Scientist: The starting design is a nanobody against the mitochondrial ATP synthase F(1) complex subunit delta of Dictyostelium discoideum.

Target: SDLLTFSLLSPHQTIYKDKKAQLVTLPGAKGIFGVAKNHVPRIAELKPGVIQINHENGDLEKFFISGGFAFVNPDASCYINTIEAVPIDQLDAEEVKNGLARYTQLYNDAQEENAKAVALIGLETYQQMAFACGVSA

Nanobody: EVQLVESGGGLVQPGGSLRLSCAASGRTDYIFVMGWFRQAPGQEREFVALINLNLDIPDYSDSAKGRFTISRDNAKNTVYLQMNSLKPEDTGVYFCAALDGSLLPSMYWGQGTQVTVSS

A model of the two together, with the target as the first chain:
Amino acid sequence: SDLLTFSLLSPHQTIYKDKKAQLVTLPGAKGIFGVAKNHVPRIAELKPGVIQINHENGDLEKFFISGGFAFVNPDASCYINTIEAVPIDQLDAEEVKNGLARYTQLYNDAQEENAKAVALIGLETYQQMAFACGVSA
Amino acid sequence: EVQLVESGGGLVQPGGSLRLSCAASGRTDYIFVMGWFRQAPGQEREFVALINLNLDIPDYSDSAKGRFTISRDNAKNTVYLQMNSLKPEDTGVYFCAALDGSLLPSMYWGQGTQVTVSS
Repeated sequence: SDLLTFSLLSPHQTIYKDKKAQLVTLPGAKGIFGVAKNHVPRIAELKPGVIQINHENGDLEKFFISGGFAFVNPDASCYINTIEAVPIDQLDAEEVKNGLARYTQLYNDAQEENAKAVALIGLETYQQMAFACGVSA
Repeated sequence: EVQLVESGGGLVQPGGSLRLSCAASGRTDYIFVMGWFRQAPGQEREFVALINLNLDIPDYSDSAKGRFTISRDNAKNTVYLQMNSLKPEDTGVYFCAALDGSLLPSMYWGQGTQVTVSS
């Protein structure tokens, strides 16, 4: 079957460059979406959530990302630029619990609209991390 | 705020060359990627080339590989796209882009510079 080519990039690390995959599933700001070879061209904002890679050999790999951007070109290529990408099994549950508590408090205490919006982004990030690593709110 | 100003576009015949420049100013400390996208009329903006400013590693679209080279100056505030062996299919508006790696990631765009490849 036909494969897509993808790259997963962060500020200080090239995680994958021009690797073949069956499918990459991304946490888009407008909803979760999958990219395969026949995907239409797209520039997509990504929200905090899980990237799932169905590798060429069928292996499944998951990363938590803190947001970023994906660029899908007509040539069946996908370039994912994320701020941070962490394999799911390496998330630190205690740090996730602490962050969730901190951002819950910041969100509940925010009085000004910009501060509330910033706090909400942090809260959503930690909620998604908590979900990914099995930590209850 | 990050401001991006492109220059270097123009009219060129097939097989010709152009060099695009993009100067970044403002709050550039968190910019970790700069590069180029292009848009033909009626089409979506597509990726052409990016360079990771921390690692100095470029990435190119398939259509750009072998013909285009992205580079930057020592100050890390200006990037260039050397475009060789230009084809009519390369015609479009070329936009500089910058990716901000702060807590609230953002994507910044320049105004665009027109590249027209025609005989």

How does it sit?

Colleague: The structures and binding outcomes here are all computed, not measured. Numbering is sequential along each chain, without an antibody scheme. In the binder's CDR1, F32 rests on target S10, P11 and I83. In CDR2, N52 hydrogen-bonds to the backbone of target S10 and P11, while L55 covers target H12 and Q13. CDR3's L99 and M107 meet target F69 and F71, and the framework reaches target I43, N73 and Y79. Each variant is compared with the reference, the best design so far.

Scientist: Does L55→N + I57→Y tighten or loosen binding?

Colleague: It loosens it greatly, by prediction. Binder L55 lies against target H12 and Q13, while I57 only grazes target T14 and K17. The variant has no reliable pose, so neither edit can be singled out.

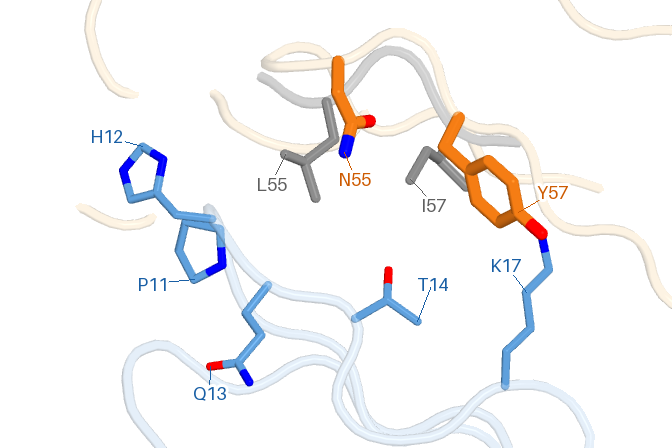
L55→N + I57→Y laid onto the earlier pose near target H12, Q13 and K17, with old side chains gray, new ones orange and target residues blue. Only one of the repeated predictions is pictured each time, with dashes for its possible hydrogen bonds; the text goes by what most predictions agree on, which may be fewer bonds.

Scientist: Any binding benefit from F32→R?

Colleague: None, it's a large predicted liability. The variant cannot be placed confidently. Charged arginine probably suits target P11 and I83 poorly compared with a nonpolar ring.

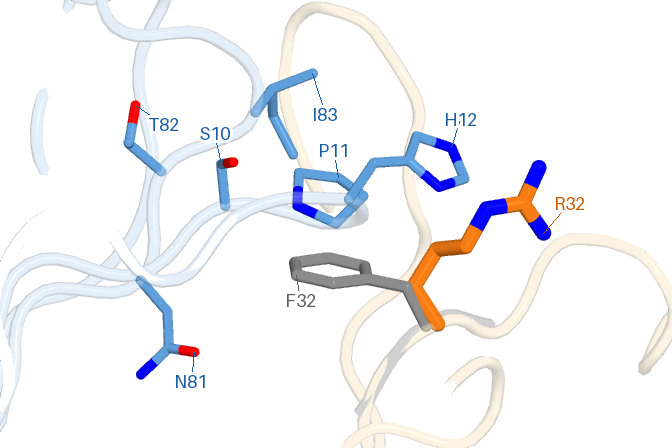
F32→R laid onto the earlier pose near target S10, P11 and I83.

Scientist: Is F32→W an improvement on the reference?

Colleague: Yes, a predicted improvement, and it becomes the reference. Tryptophan keeps the contacts with target S10, P11 and I83 and adds L9 and N81. Its broader ring seems to fill this patch more completely.

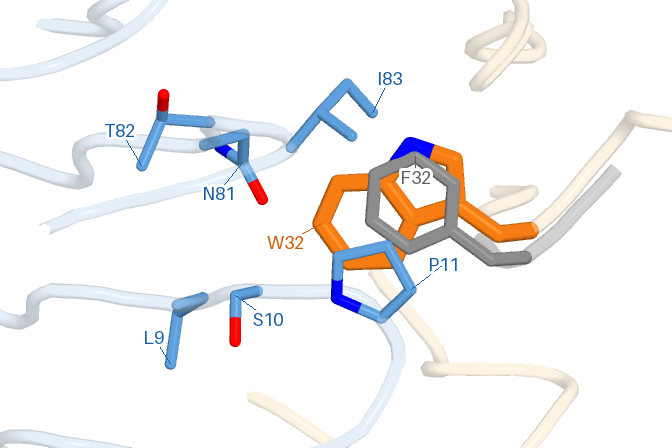
F32→W beside target L9, S10, P11, N81 and I83.

Scientist: Is the effect of P105→K + S106→G on affinity positive, negative or null?

Colleague: Strongly negative, as modelled. Both old residues merely brush target F69. Glycine still does, lysine finds no stable partner, and binder L104 loses target I121. Removing proline while adding glycine may make the loop too flexible.

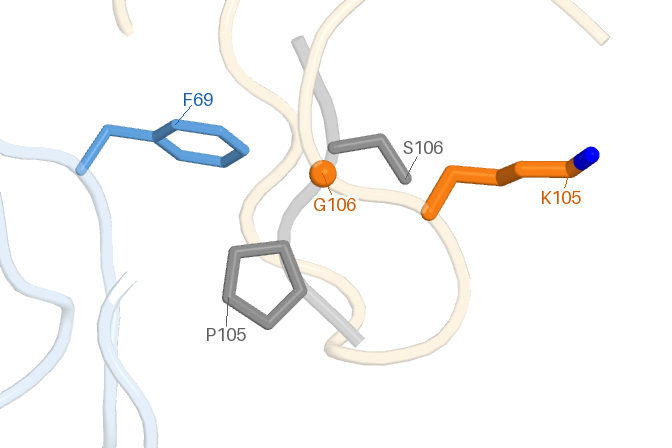
P105→K + S106→G beside target F69.

Scientist: Does N54→S + G101→D bind more poorly than the reference, or more strongly?

Colleague: Predicted binding is comparable, so the reference stays. Serine gives up asparagine's hydrogen bond to the target P11 backbone and its packing against H12, while binder position 101 skims target I83 either way. That bond appears dispensable, though small packing shifts elsewhere may compensate.

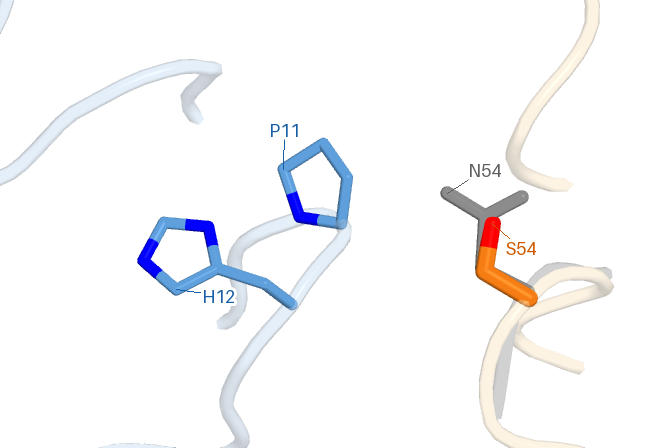
N54→S beside target P11 and H12.

Scientist: With L99→H + G101→V, is binding tightened or loosened?

Colleague: Loosened, the prediction says. Binder L99 contacts target F69, F71 and N81, whereas histidine keeps only F69. Valine gains target P11 and I83, which perhaps cannot repay the loss of leucine's nonpolar fit against the aromatic rings.

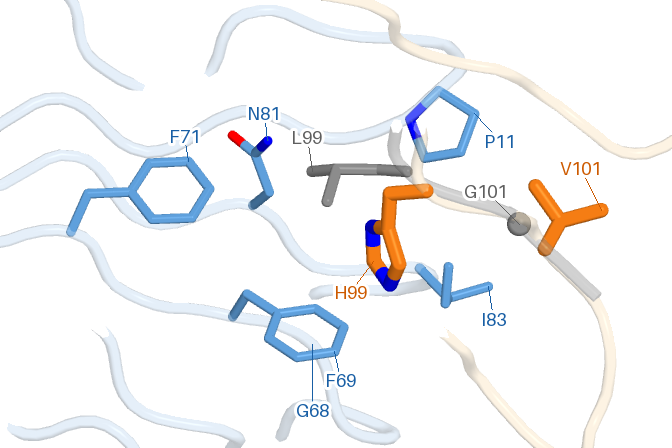
L99→H + G101→V near target P11, F69, F71 and I83.

Scientist: Does N52→F + S106→N bring any benefit?

Colleague: No, a heavy predicted cost, with no dependable pose. Phenylalanine's side chain cannot reproduce binder N52's hydrogen bonds to the target backbone. That is a plausible cause, since binder S106 hardly meets the target, but the edits aren't separated.

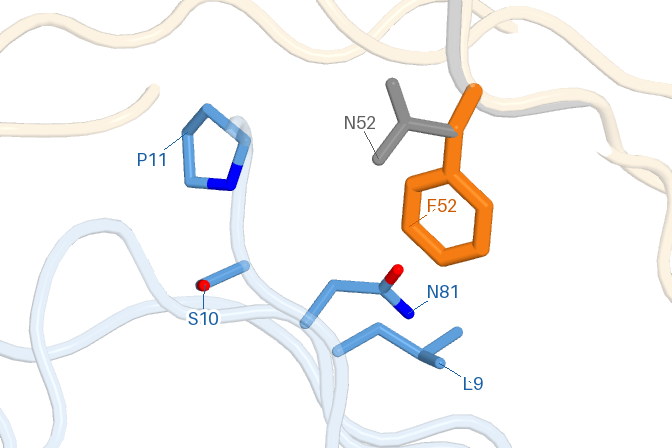
N52→F laid onto the earlier pose near target L9, S10 and P11.

Scientist: Does Y30→G + D59→E improve on the reference?

Colleague: Yes, it is predicted to, and both edits carry forward. Binder position 30 has no lasting target contact before or after. At 59, the longer glutamate keeps target L9 and adds packing against K17, although the target's like-charged D18 stays close. Extra reach may help, but framework contacts also shift, and glycine could act indirectly.

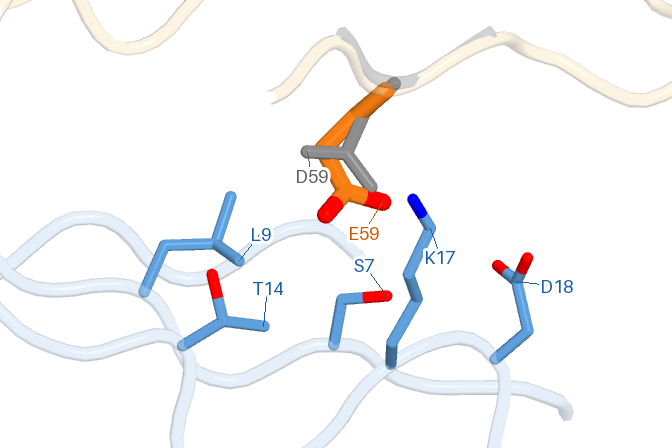
D59→E beside target L9, K17 and D18.

Scientist: Is E59→R + S106→L positive, negative or null for affinity?

Colleague: Very negative in the prediction, and the pose is uncertain. Reversing the charge at binder 59 might suit target D18, but could repel target K17. Leucine's share, at a position with little prior contact, is unknown.

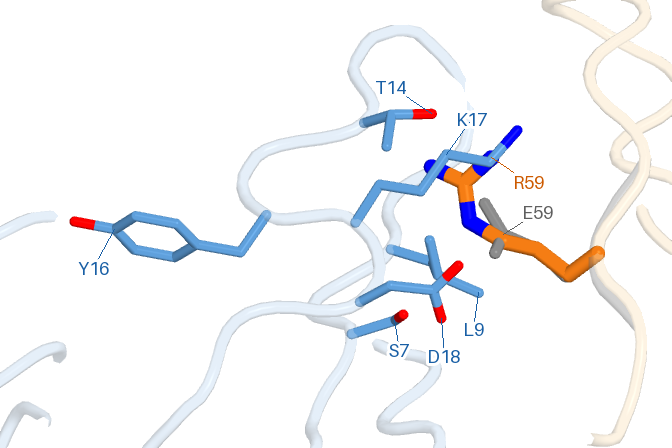
E59→R laid onto the earlier pose near target L9, K17 and D18.

Scientist: Would you expect L55→N + P105→G to bind more poorly or more strongly than the reference?

Colleague: More poorly, as computed. Asparagine gives up leucine's packing against target H12 and Q13, and glycine loses proline's faint touch on target G68 and F69. The lost leucine packing looks the likelier cause, though either edit could matter.

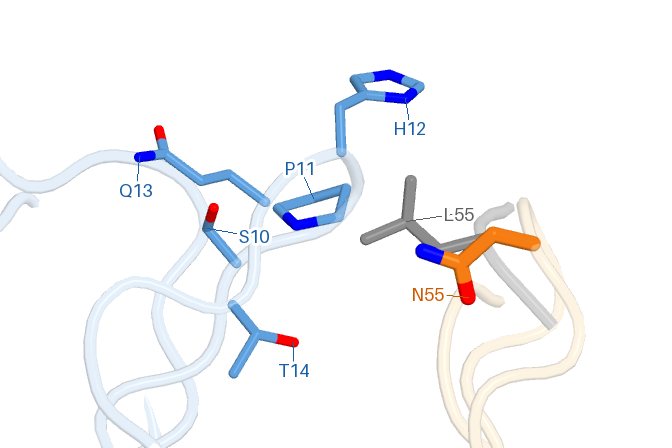
L55→N near target P11, H12 and Q13.

Scientist: Does N52→T + L55→N tighten or loosen the interaction?

Colleague: It loosens it sharply in the model. Both new residues only graze target P11. The hydrogen bonds to target S10 and P11 disappear along with the packing on H12 and Q13, suggesting that polarity alone cannot replace the original side chains' reach and shape.

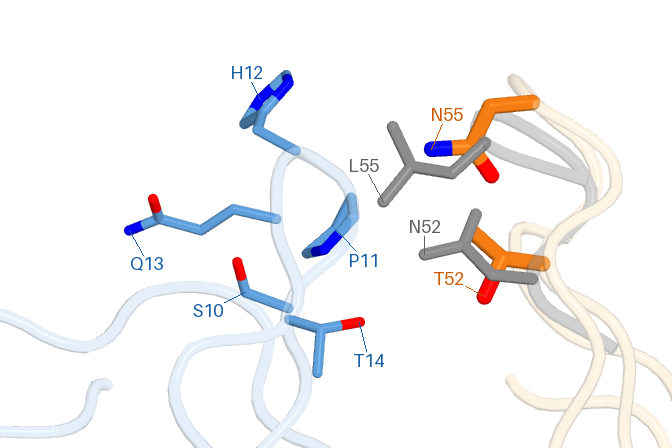
N52→T + L55→N near target S10, P11, H12 and Q13.

Scientist: Any benefit from P58→I?

Colleague: None, predicted binding falls steeply. Isoleucine makes a backbone hydrogen bond to target K17, which proline scarcely touches in the reference, so local contacts don't explain it. Elsewhere, binder W32 loses target I83 and binder F47 loses target F71. Proline may hold a shape that seats the wider interface.

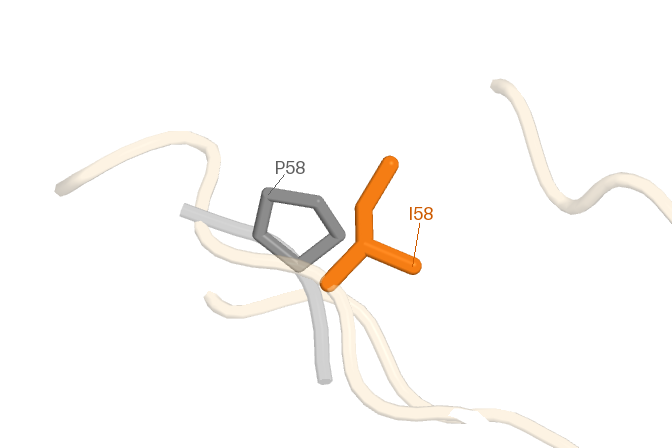
P58→I, with no target residue close enough to be drawn.

Scientist: Is L104→R + P105→M an improvement?

Colleague: Yes, a predicted step forward, and this is the new reference. Arginine keeps leucine's contact with target I121. Methionine settles against target G68, F69, T82 and I83, where proline only skims the first two. That added packing plausibly explains the gain, although the pair shares the credit.

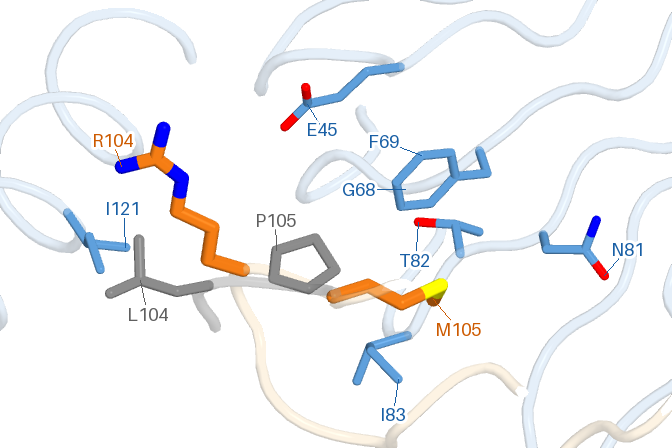
L104→R + P105→M near target G68, F69, T82, I83 and I121.

Scientist: Is the effect of L55→A + P58→V positive, negative or null?

Colleague: Strongly negative for predicted affinity. Alanine seems too short to cover target H12 and Q13, and valine lacks the backbone hydrogen bond to target K17 that proline makes in this reference. Binder W32 also loses target L9 and I83.

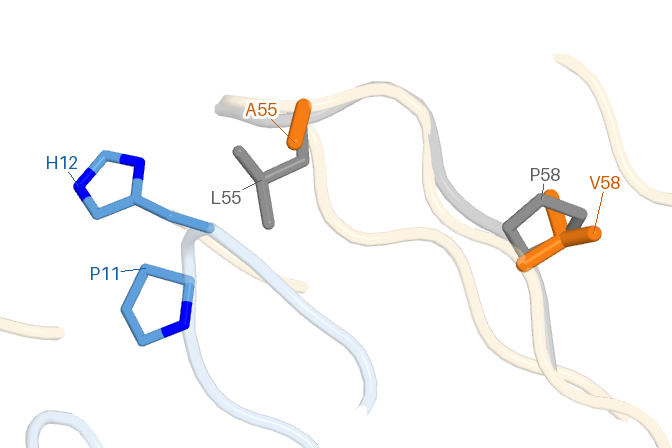
L55→A + P58→V near target P11 and H12, with the old binder laid onto the new pose.

Scientist: In your opinion, does N52→E + L55→M bind more strongly or more poorly than the reference?

Colleague: Far more poorly, by prediction. Glutamate loses the bonds to the backbone of target S10 and P11, perhaps because it lacks asparagine's hydrogen-bond donor. Methionine, though nonpolar like leucine, makes no consistent contact here.

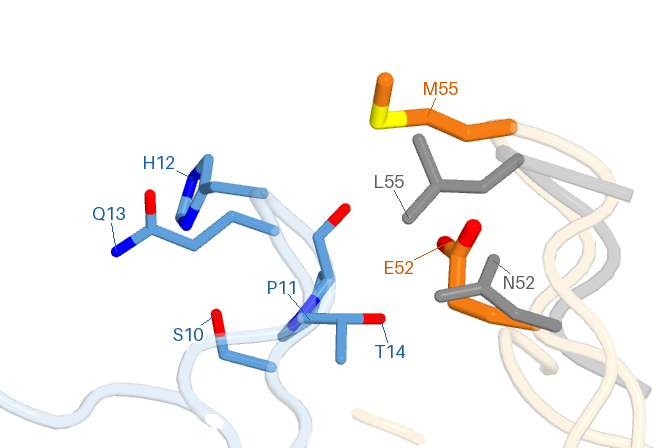
N52→E + L55→M near target S10, P11, H12 and Q13.

Scientist: With W32→L, is binding tighter or looser?

Colleague: Much looser, as modelled, with no trustworthy pose. Leucine probably cannot span target L9, S10, P11, N81 and I83 as tryptophan does. Taken with phenylalanine and arginine, this suggests a need for a broad aromatic face.

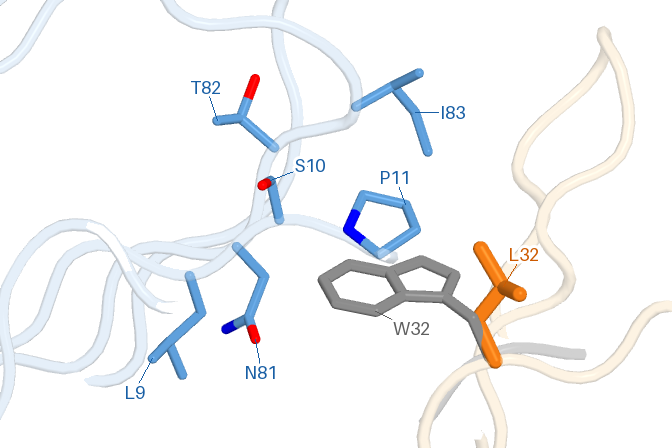
W32→L laid onto the earlier pose near target L9, P11, N81 and I83.

Scientist: Is there any benefit from M105→W?

Colleague: No, it's a predicted liability. Tryptophan gains target S66 and G67, including a hydrogen bond to the S66 backbone, but loses F69. The binder's framework also loses target V40 and P41. The rigid ring may shift the binder where flexible methionine adapts.

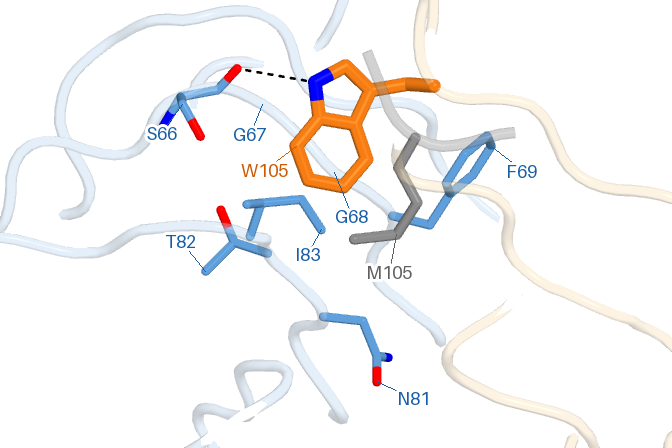
M105→W near target S66, G67, G68, F69 and I83.

Scientist: Which design is best overall?

Colleague: The one carrying Y30→G + F32→W + D59→E + L104→R + P105→M. It is predicted to bind far better than the start, with a confidently modelled interface.

Its sequence: EVQLVESGGGLVQPGGSLRLSCAASGRTDGIWVMGWFRQAPGQEREFVALINLNLDIPEYSDSAKGRFTISRDNAKNTVYLQMNSLKPEDTGVYFCAALDGSLRMSMYWGQGTQVTVSS

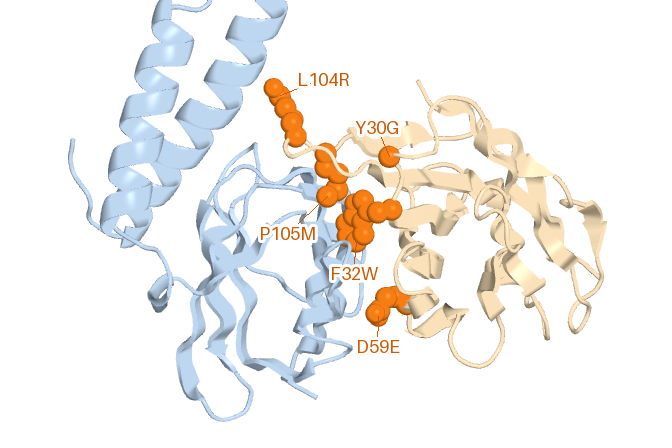
The final complex, with the target pale blue, the binder pale orange and side chains that differ from the start as orange spheres.

Scientist: What does this target want from a binder?

Colleague: The predictions favor a broad aromatic at binder 32, with tryptophan the best tried, over target L9, P11 and I83. In CDR2, they favor N52 bonding to the target backbone, L55 covering target H12 and Q13, proline at 58, and glutamate at 59 near target K17. In CDR3, they favor nonpolar L99 and flexible M105 against target F69. Binder F37, F47 and M107 also pack around target F71, though no variant tests them.

They disfavor arginine or leucine at binder 32, isoleucine at 58 and tryptophan at 105. Paired edits also argue, less directly, against replacing binder N52, L55 or L99, reversing the charge at 59, or putting lysine or glycine at 105. An added hydrogen bond is no assurance of better predicted binding when packing is lost elsewhere.